Designing a minibinder against a C-type lysozyme inhibitor domain

A lone tryptophan, set on a strand near a loop of small residues, distinguishes this site on the target, a C-type lysozyme inhibitor domain-containing protein. Every structure and outcome here reflects a computed view of the interface rather than a laboratory measurement.

Target sequence: MKNCLMVAAALLTLSGCGLMSHSDPQQIETLHYTCGTMPLTVKLDNPQQQVSLILDGKPLTLKQQVAASGTRYSDGNYVFWSKGDGAFIERNDKIIIDDCQLQSGR

Starting minibinder, 71 residues: PKNFSEEEIKEIIKKFKELSRKNAEKNGIKPLEYSDEELFKIIIENAKSEGRKAKKFIDEEFLKLFDSILN

Structure prediction before any mutation:
Amino acid sequence: MKNCLMVAAALLTLSGCGLMSHSDPQQIETLHYTCGTMPLTVKLDNPQQQVSLILDGKPLTLKQQVAASGTRYSDGNYVFWSKGDGAFIERNDKIIIDDCQLQSGR
Amino acid sequence: PKNFSEEEIKEIIKKFKELSRKNAEKNGIKPLEYSDEELFKIIIENAKSEGRKAKKFIDEEFLKLFDSILN
């Protein structure tokens, strides 16, 4: 009986107020790449260790993975791997977008 | 196929752990931890990517290590 009250309070805090992915913007950068002739916009979210982009009209969220060089993000199907101003995208272990160059907002 | 001793495999895993941790710090991201078995699979996957653009992003010294793993 007493557990009903405790459970209700815990559920309210977990389901409503405890998930604070509100971290905007200071650590979130919008990066503009050009891959050959294709523009690619990547939203870098360092606090959440992920990147977001839209490819072929499909929104992708890719999470950080271990790498010995550069920064690598994946969702199991797509990979975004960047180093310095360069980047590329793989899908199912094949490079589908090559030679991306960061435009630095210019 | 190349055969490595147990000691050589341990050294490869140890070196990759150190390089990946330093790489994460250099890029200002949180280092990720894997078990040795999971990490060895990742090392093999990285070595298999030699025909992919990922080789451009890996230091030449580390590429030689990957090449010795596969050859």
């Amino acid at each position: 009986m007493k557990n009903c009250l405790m459970v209700a309070a815990a559920l309210l805090t977990l389901s409503g107020c405890g998930l604070m992915s509100h971290s905007d913007p200071q650590q979130i950068e919008t990066l503009h790449y050009t891959c050959g002739t294709m523009p690619l916009t990547v939203k870098l979210d360092n606090p959440q260790q992920q990147v977001s982009l839209i490819l072929d009209g499909k929104p992708l969220t890719l999470k950080q993975q271990v790498a010995a060089s550069g920064t690598r993000y994946s969702d199991g199907n797509y990979v975004f791997w960047s180093k310095g101003d360069g980047a590329f995208i793989e899908r199912n272990d094949k490079i589908i977008i090559d030679d991306c160059q960061l435009q630095s907002g210019r | 196929p190349k055969n490595f001793s147990e000691e050589e495999i341990k050294e490869i895993i140890k070196k990759f752990k150190e390089l990946s941790r330093k790489n994460a710090e250099k890029n200002g991201i949180k280092p990720l931890e894997y078990s040795d078995e999971e990490l060895f699979k990742i090392i093999i996957e990285n070595a298999k990517s030699e025909g992919r653009k990922a080789k451009k992003f890996i230091d030449e010294e580390f590429l030689k290590l990957f090449d010795s793993i596969l050859n």

Each variant is made from, and compared with, the best design so far, called the current lead. The first lead is the starting design, which has no reliably predicted position on the target.

With Ile29Ser/Arg52Pro, predicted binding holds steady. A binder loop loses a hydrophobic side chain and helix 3 receives a backbone-restricting proline. The binder's position stays uncertain, and neither mutation is kept.

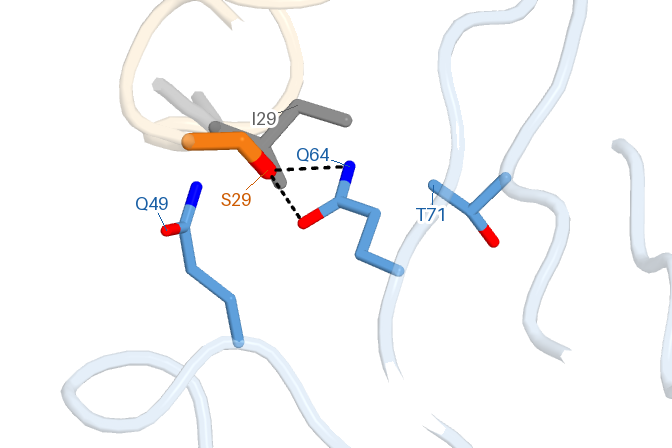
Ile29Ser is shown with the old side chain in gray, the new one in orange, and target Gln49, Gln64 and Thr71 in blue. Throughout, dashed lines are the polar contacts of just the one model drawn; a bond that most other predictions lack is treated as absent in the text.

For Asn23Tyr/Ile29Leu/Lys53Ile, the computed verdict is weaker binding. Helix 1 gains an aromatic ring, the loop residue changes its branching, and helix 3 loses a positive charge. There are no dependable contacts to explain the decline.

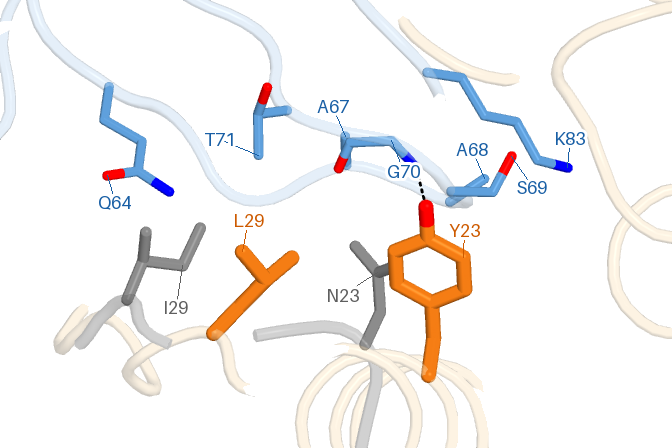
Asn23Tyr/Ile29Leu is shown with target Gln64, Ala67 through Thr71, and Lys83.

Carrying Phe16Lys/Lys53Thr, the binder is expected to underperform the current lead. Replacing a ring with a charge in helix 1 could disturb packing, and threonine is a poor helix former, but without a settled pose these remain guesses.

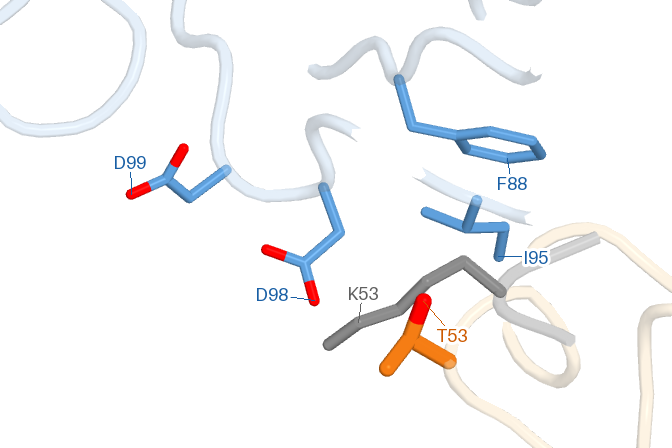
Lys53Thr is shown with target Phe88, Ile95, Asp98 and Asp99.

Once Leu32Glu/Lys53Tyr/Ile58Gly is made, the modelled grip is looser than the current lead's. Two loop positions lose hydrophobic side chains while helix 3 gains a ring. The placement is again too uncertain to reveal a cause.

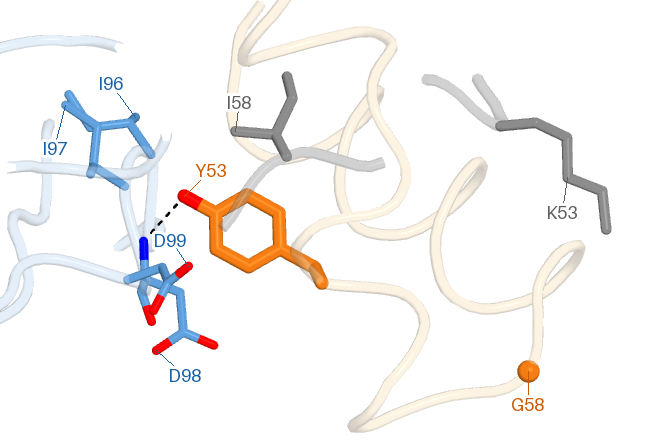
Lys53Tyr/Ile58Gly is shown with target Ile96 through Asp99, the old binder overlaid on the new pose.

The Asn23Tyr/Lys53Tyr variant looks, in prediction, like a worse binder than the current lead. Tyrosine offers both packing surface and a hydroxyl, yet adding it to helices 1 and 3 produces no well-defined interface.

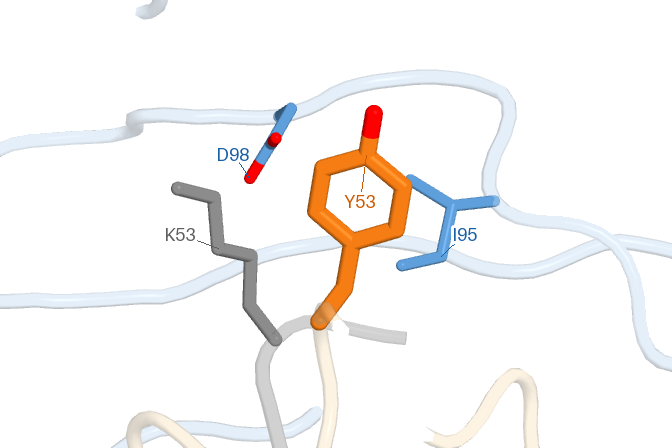
Lys53Tyr is shown with target Ile95 and Asp98, the old binder overlaid on the new pose.

The Leu19Val/Leu32Lys variant roughly keeps its predicted affinity. A smaller side chain in helix 1 and a new charge in the loop leave the pose unresolved, and the starting design remains the lead.

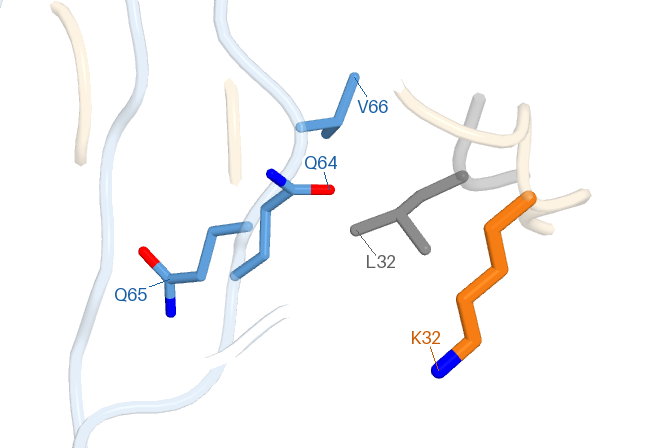
Leu32Lys is shown with target Gln64, Gln65 and Val66.

With Lys30Phe/Pro31Ile/Ile58Leu, predicted binding improves. All three mutations lie in loops, and the binder now takes a defined position. Ile31 rests against target Val66 and Leu58 against target Ala68, while Phe30 finds no consistent partner. Matching aliphatic side chains to this nonpolar target loop plausibly helps, although no single mutation can be credited. This variant becomes the current lead.

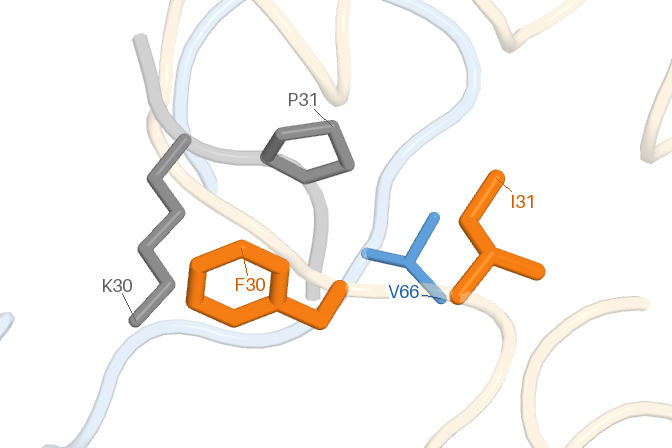
Lys30Phe/Pro31Ile is shown with target Val66, the old binder overlaid on the new pose.

For Phe62Lys/Leu65Phe, both in helix 4, the computed verdict is much stronger binding. Lys62, which has a long hydrocarbon stem, meets target Ala68 as the phenylalanine did, and position 65 has no lasting target contact before or after. Elsewhere, binder Asn23 gains packing against target Ala68 as binder Phe16 loses it, binder Ile42 moves from target Val66 to Gln65, and binder Lys48 reaches target Asp93. The backbone of binder Asn27 gives up a hydrogen bond to target Gln49. The benefit may therefore be indirect, arising from how the binder sits. Both mutations are carried forward into the new lead.

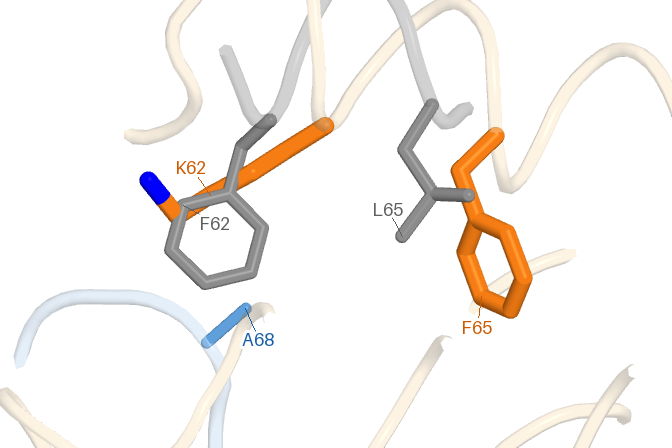
Phe62Lys/Leu65Phe is shown with target Ala68.

Carrying Ile31Phe/Phe57Trp, the binder is expected to fall far short of the current lead. Both loop residues grow. Phe31 loses the isoleucine's contact with target Val66. Trp57 still lies against target Trp81 and Phe88, and its backbone still bonds to target Lys83, but no longer to Ser69. The whole binder shifts, suggesting that the added bulk fits poorly at one or both positions.

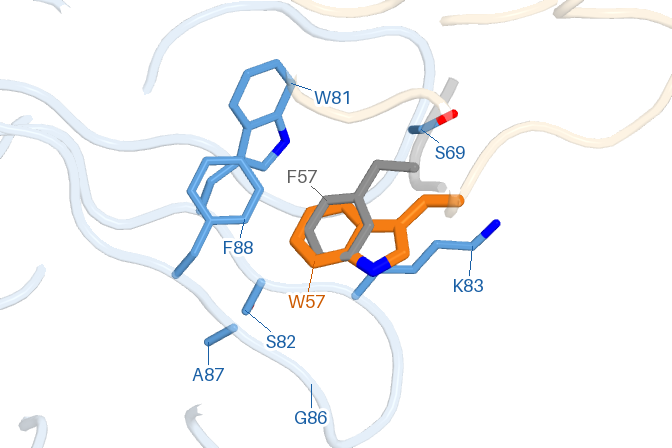
Phe57Trp is shown with target residues including Ser69, Trp81, Lys83 and Phe88.

Once Asn23Phe/Glu45Asp/Glu50His is made, the modelled grip is far looser, and the binder can no longer be placed reliably. In the lead, Asn23 hydrogen-bonds to the target backbone at Ala67 and Gly70, Glu45 in helix 2 forms a salt bridge with target Arg72, and Glu50 in helix 3 bonds to the backbone of target Ile95. Phenylalanine lacks the amide, aspartate has less reach, and histidine lacks the carboxylate, so any of them could contribute.

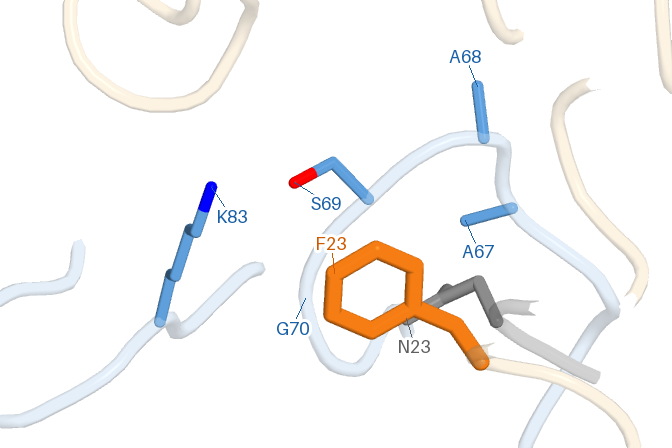
Asn23Phe is shown with target Ala67 through Gly70 and Lys83.

The Asn27His/Glu50Asp/Arg52Tyr variant looks, in prediction, like a worse binder than the current lead. In helix 1, His27 trades a hydrogen bond to the backbone of target Gly70 for packing against Thr71. The shorter Asp50 holds on to target Asp93 and Lys94 but loses Glu90 and Ile95. Tyr52 settles against target Trp81, which the arginine only grazed, while binder Leu58 leaves that ring. The new packing apparently does not repay these losses.

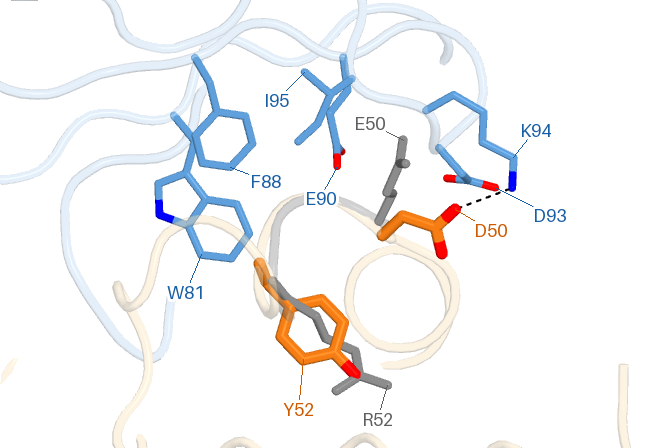
Glu50Asp/Arg52Tyr is shown with target Trp81, Phe88, Glu90 and Asp93 through Ile95.

The Asn23Tyr/Gly51Arg variant loses much of its predicted affinity, along with any clear pose. Tyrosine may be too large to fit where Asn23 bonds to the target loop. In helix 3, Gly51 had offered a backbone hydrogen bond to target Glu90, and arginine might crowd that approach despite its complementary charge.

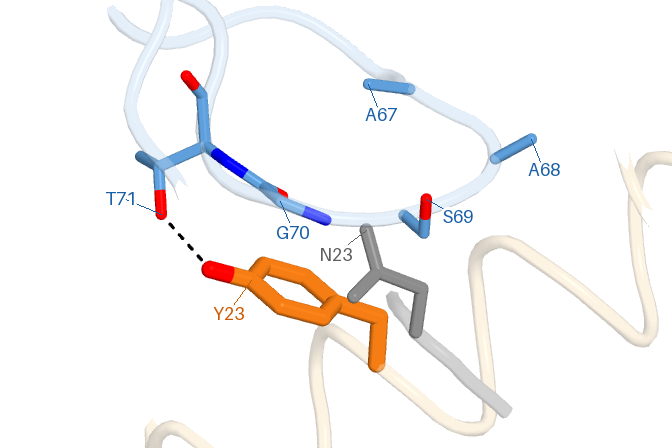
Asn23Tyr is shown with target Ala67 through Thr71.

With Arg52Glu/Lys62Leu, predicted binding deteriorates sharply. Glu52 loses the arginine's faint contact with target Trp81 and Glu90, and Leu62 only brushes target Ala68, where the lysine packed. The binder shifts, losing links from its Asn27, Gly28 and Ile29 to target Gly70, Gln49 and Val66, respectively. Repulsion between Glu52 and target Glu90 is possible, but the small local changes do not clearly explain so large a drop.

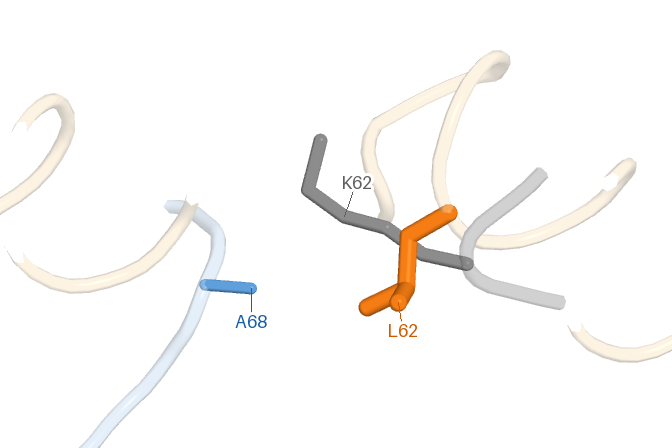
Lys62Leu is shown with target Ala68.

For Leu19Phe/Asn23Thr, both in helix 1, the computed verdict is weaker binding. Position 19 scarcely reaches target Ala68 with either side chain. Thr23 preserves the packing against target Ala68 and Ser69, but bonds to the backbone of Ala68 instead of Ala67 and Gly70. Although binder Ser20 picks up a bond to target Ala67, threonine seems a poorer bridge across this loop than asparagine.

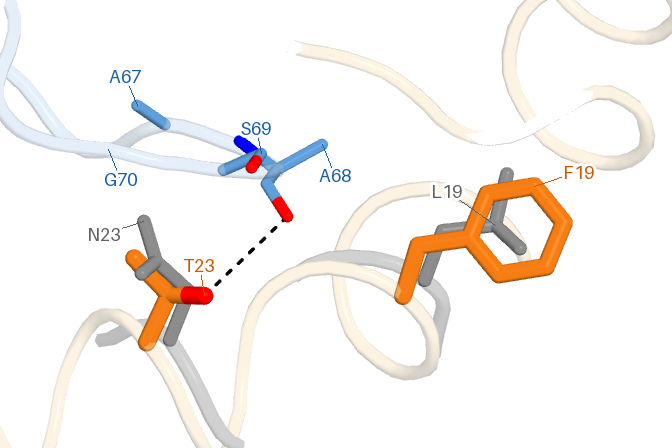
Leu19Phe/Asn23Thr is shown with target Ala67 through Gly70.

Carrying Asn46Glu/Glu50Trp/Arg52Phe, the binder is expected to trail the current lead badly. In helix 2, Glu46 keeps contact with target Arg72 and adds Ala67, Ala68 and Trp81. Trp50, however, abandons target Glu90 and Asp93 through Ile95 for Ser69, Trp81 and Phe88, and Phe52 merely skims target Ile95. The pose shifts, and the new contacts probably cannot replace the hydrogen bonds given up.

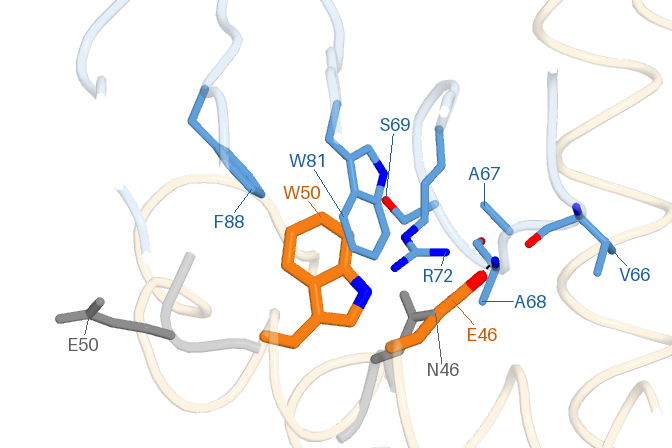
Asn46Glu/Glu50Trp is shown with target residues including Arg72, Trp81 and Phe88, the old binder overlaid on the new pose.

Once Ile29Ser/Ser49Lys/Glu50Trp is made, the modelled grip is far looser, with no dependable placement. The mutations remove the loop isoleucine that covered target Gln64 and Val66, the loop serine that hydrogen-bonded to target Glu90, and the glutamate that engaged target Ile95. Ile29Ser appeared earlier in a neutral variant, but there was then no defined interface to lose.

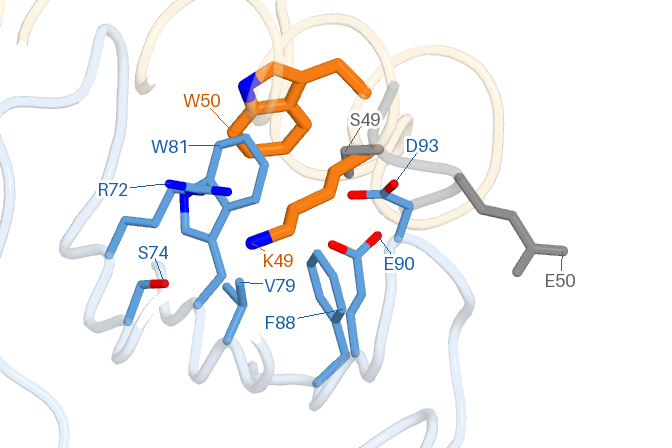
Ser49Lys/Glu50Trp is shown with target residues including Trp81, Glu90 and Asp93, the variant overlaid on the earlier design's pose.

The Ile29Val/Asn46His/Lys56Asp variant loses much of its predicted affinity. Val29 retains target Gln64 and Val66 and adds Gln65, while His46 gains the same partners as Glu46 did. In its loop, Asp56 loses a marginal contact with target Lys83. Neighbouring binder Lys55 loses both its packing against target Phe88 and its salt bridge to Asp98, and binder Leu58 leaves target Ala68. A new negative charge near the target's aspartates, or extra bulk at binder position 46, may be responsible.

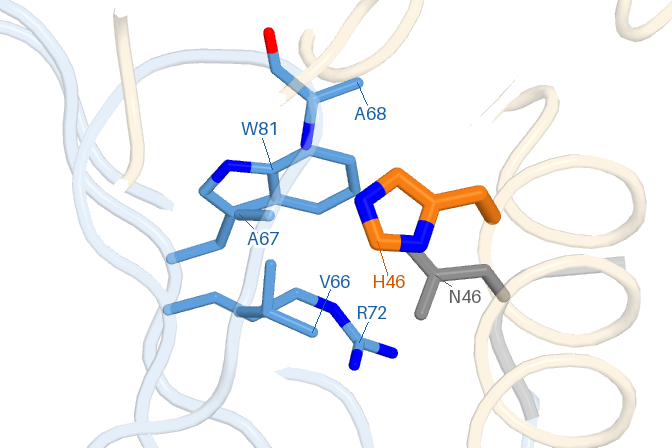
Asn46His is shown with target Val66, Ala67, Ala68, Arg72 and Trp81.

The best design overall is thus Lys30Phe/Pro31Ile/Ile58Leu/Phe62Lys/Leu65Phe, which has a confidently modelled interface and is predicted to bind far better than the start.

Final sequence: PKNFSEEEIKEIIKKFKELSRKNAEKNGIFILEYSDEELFKIIIENAKSEGRKAKKFLDEEKLKFFDSILN

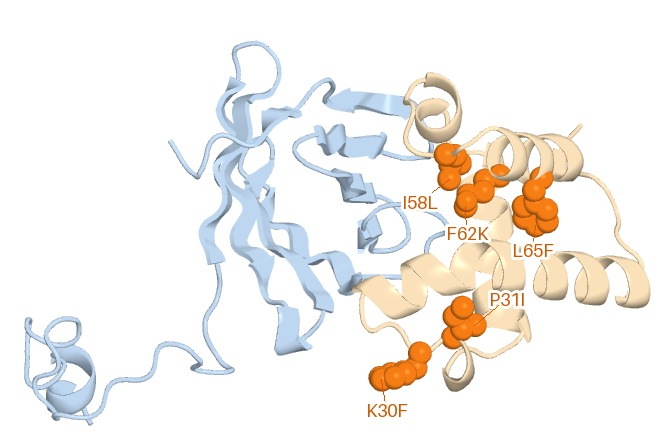
The final complex is shown with the target in pale blue, the binder in pale orange, and side chains that differ from the start as orange spheres.

Along the target's Val66 to Gly70 loop, the predictions favor a binder with aliphatic side chains at Ile29, Ile31 and Leu58, lysine at position 62, and compact amides at Asn23 and Asn27 to bond with the target backbone. On the strands, they favor binder Phe57 against target Trp81 and Phe88, and binder Ser49, Glu50 and Gly51 hydrogen-bonding around target Glu90. Complementary charges complete the interface, pairing binder Glu45 with target Arg72 and binder Lys55 with target Asp98 and Asp99.

Because the mutations come in groups, each preference is an inference. With that caution, the predictions argue against aromatic rings at binder positions 23 and 50, shortening either residue, enlarging positions 31, 46 or 57, and placing acids at 52 or 56. Above all, they disfavor trading the hydrogen bonds of binder Asn23, Asn27 and Glu50 for extra packing.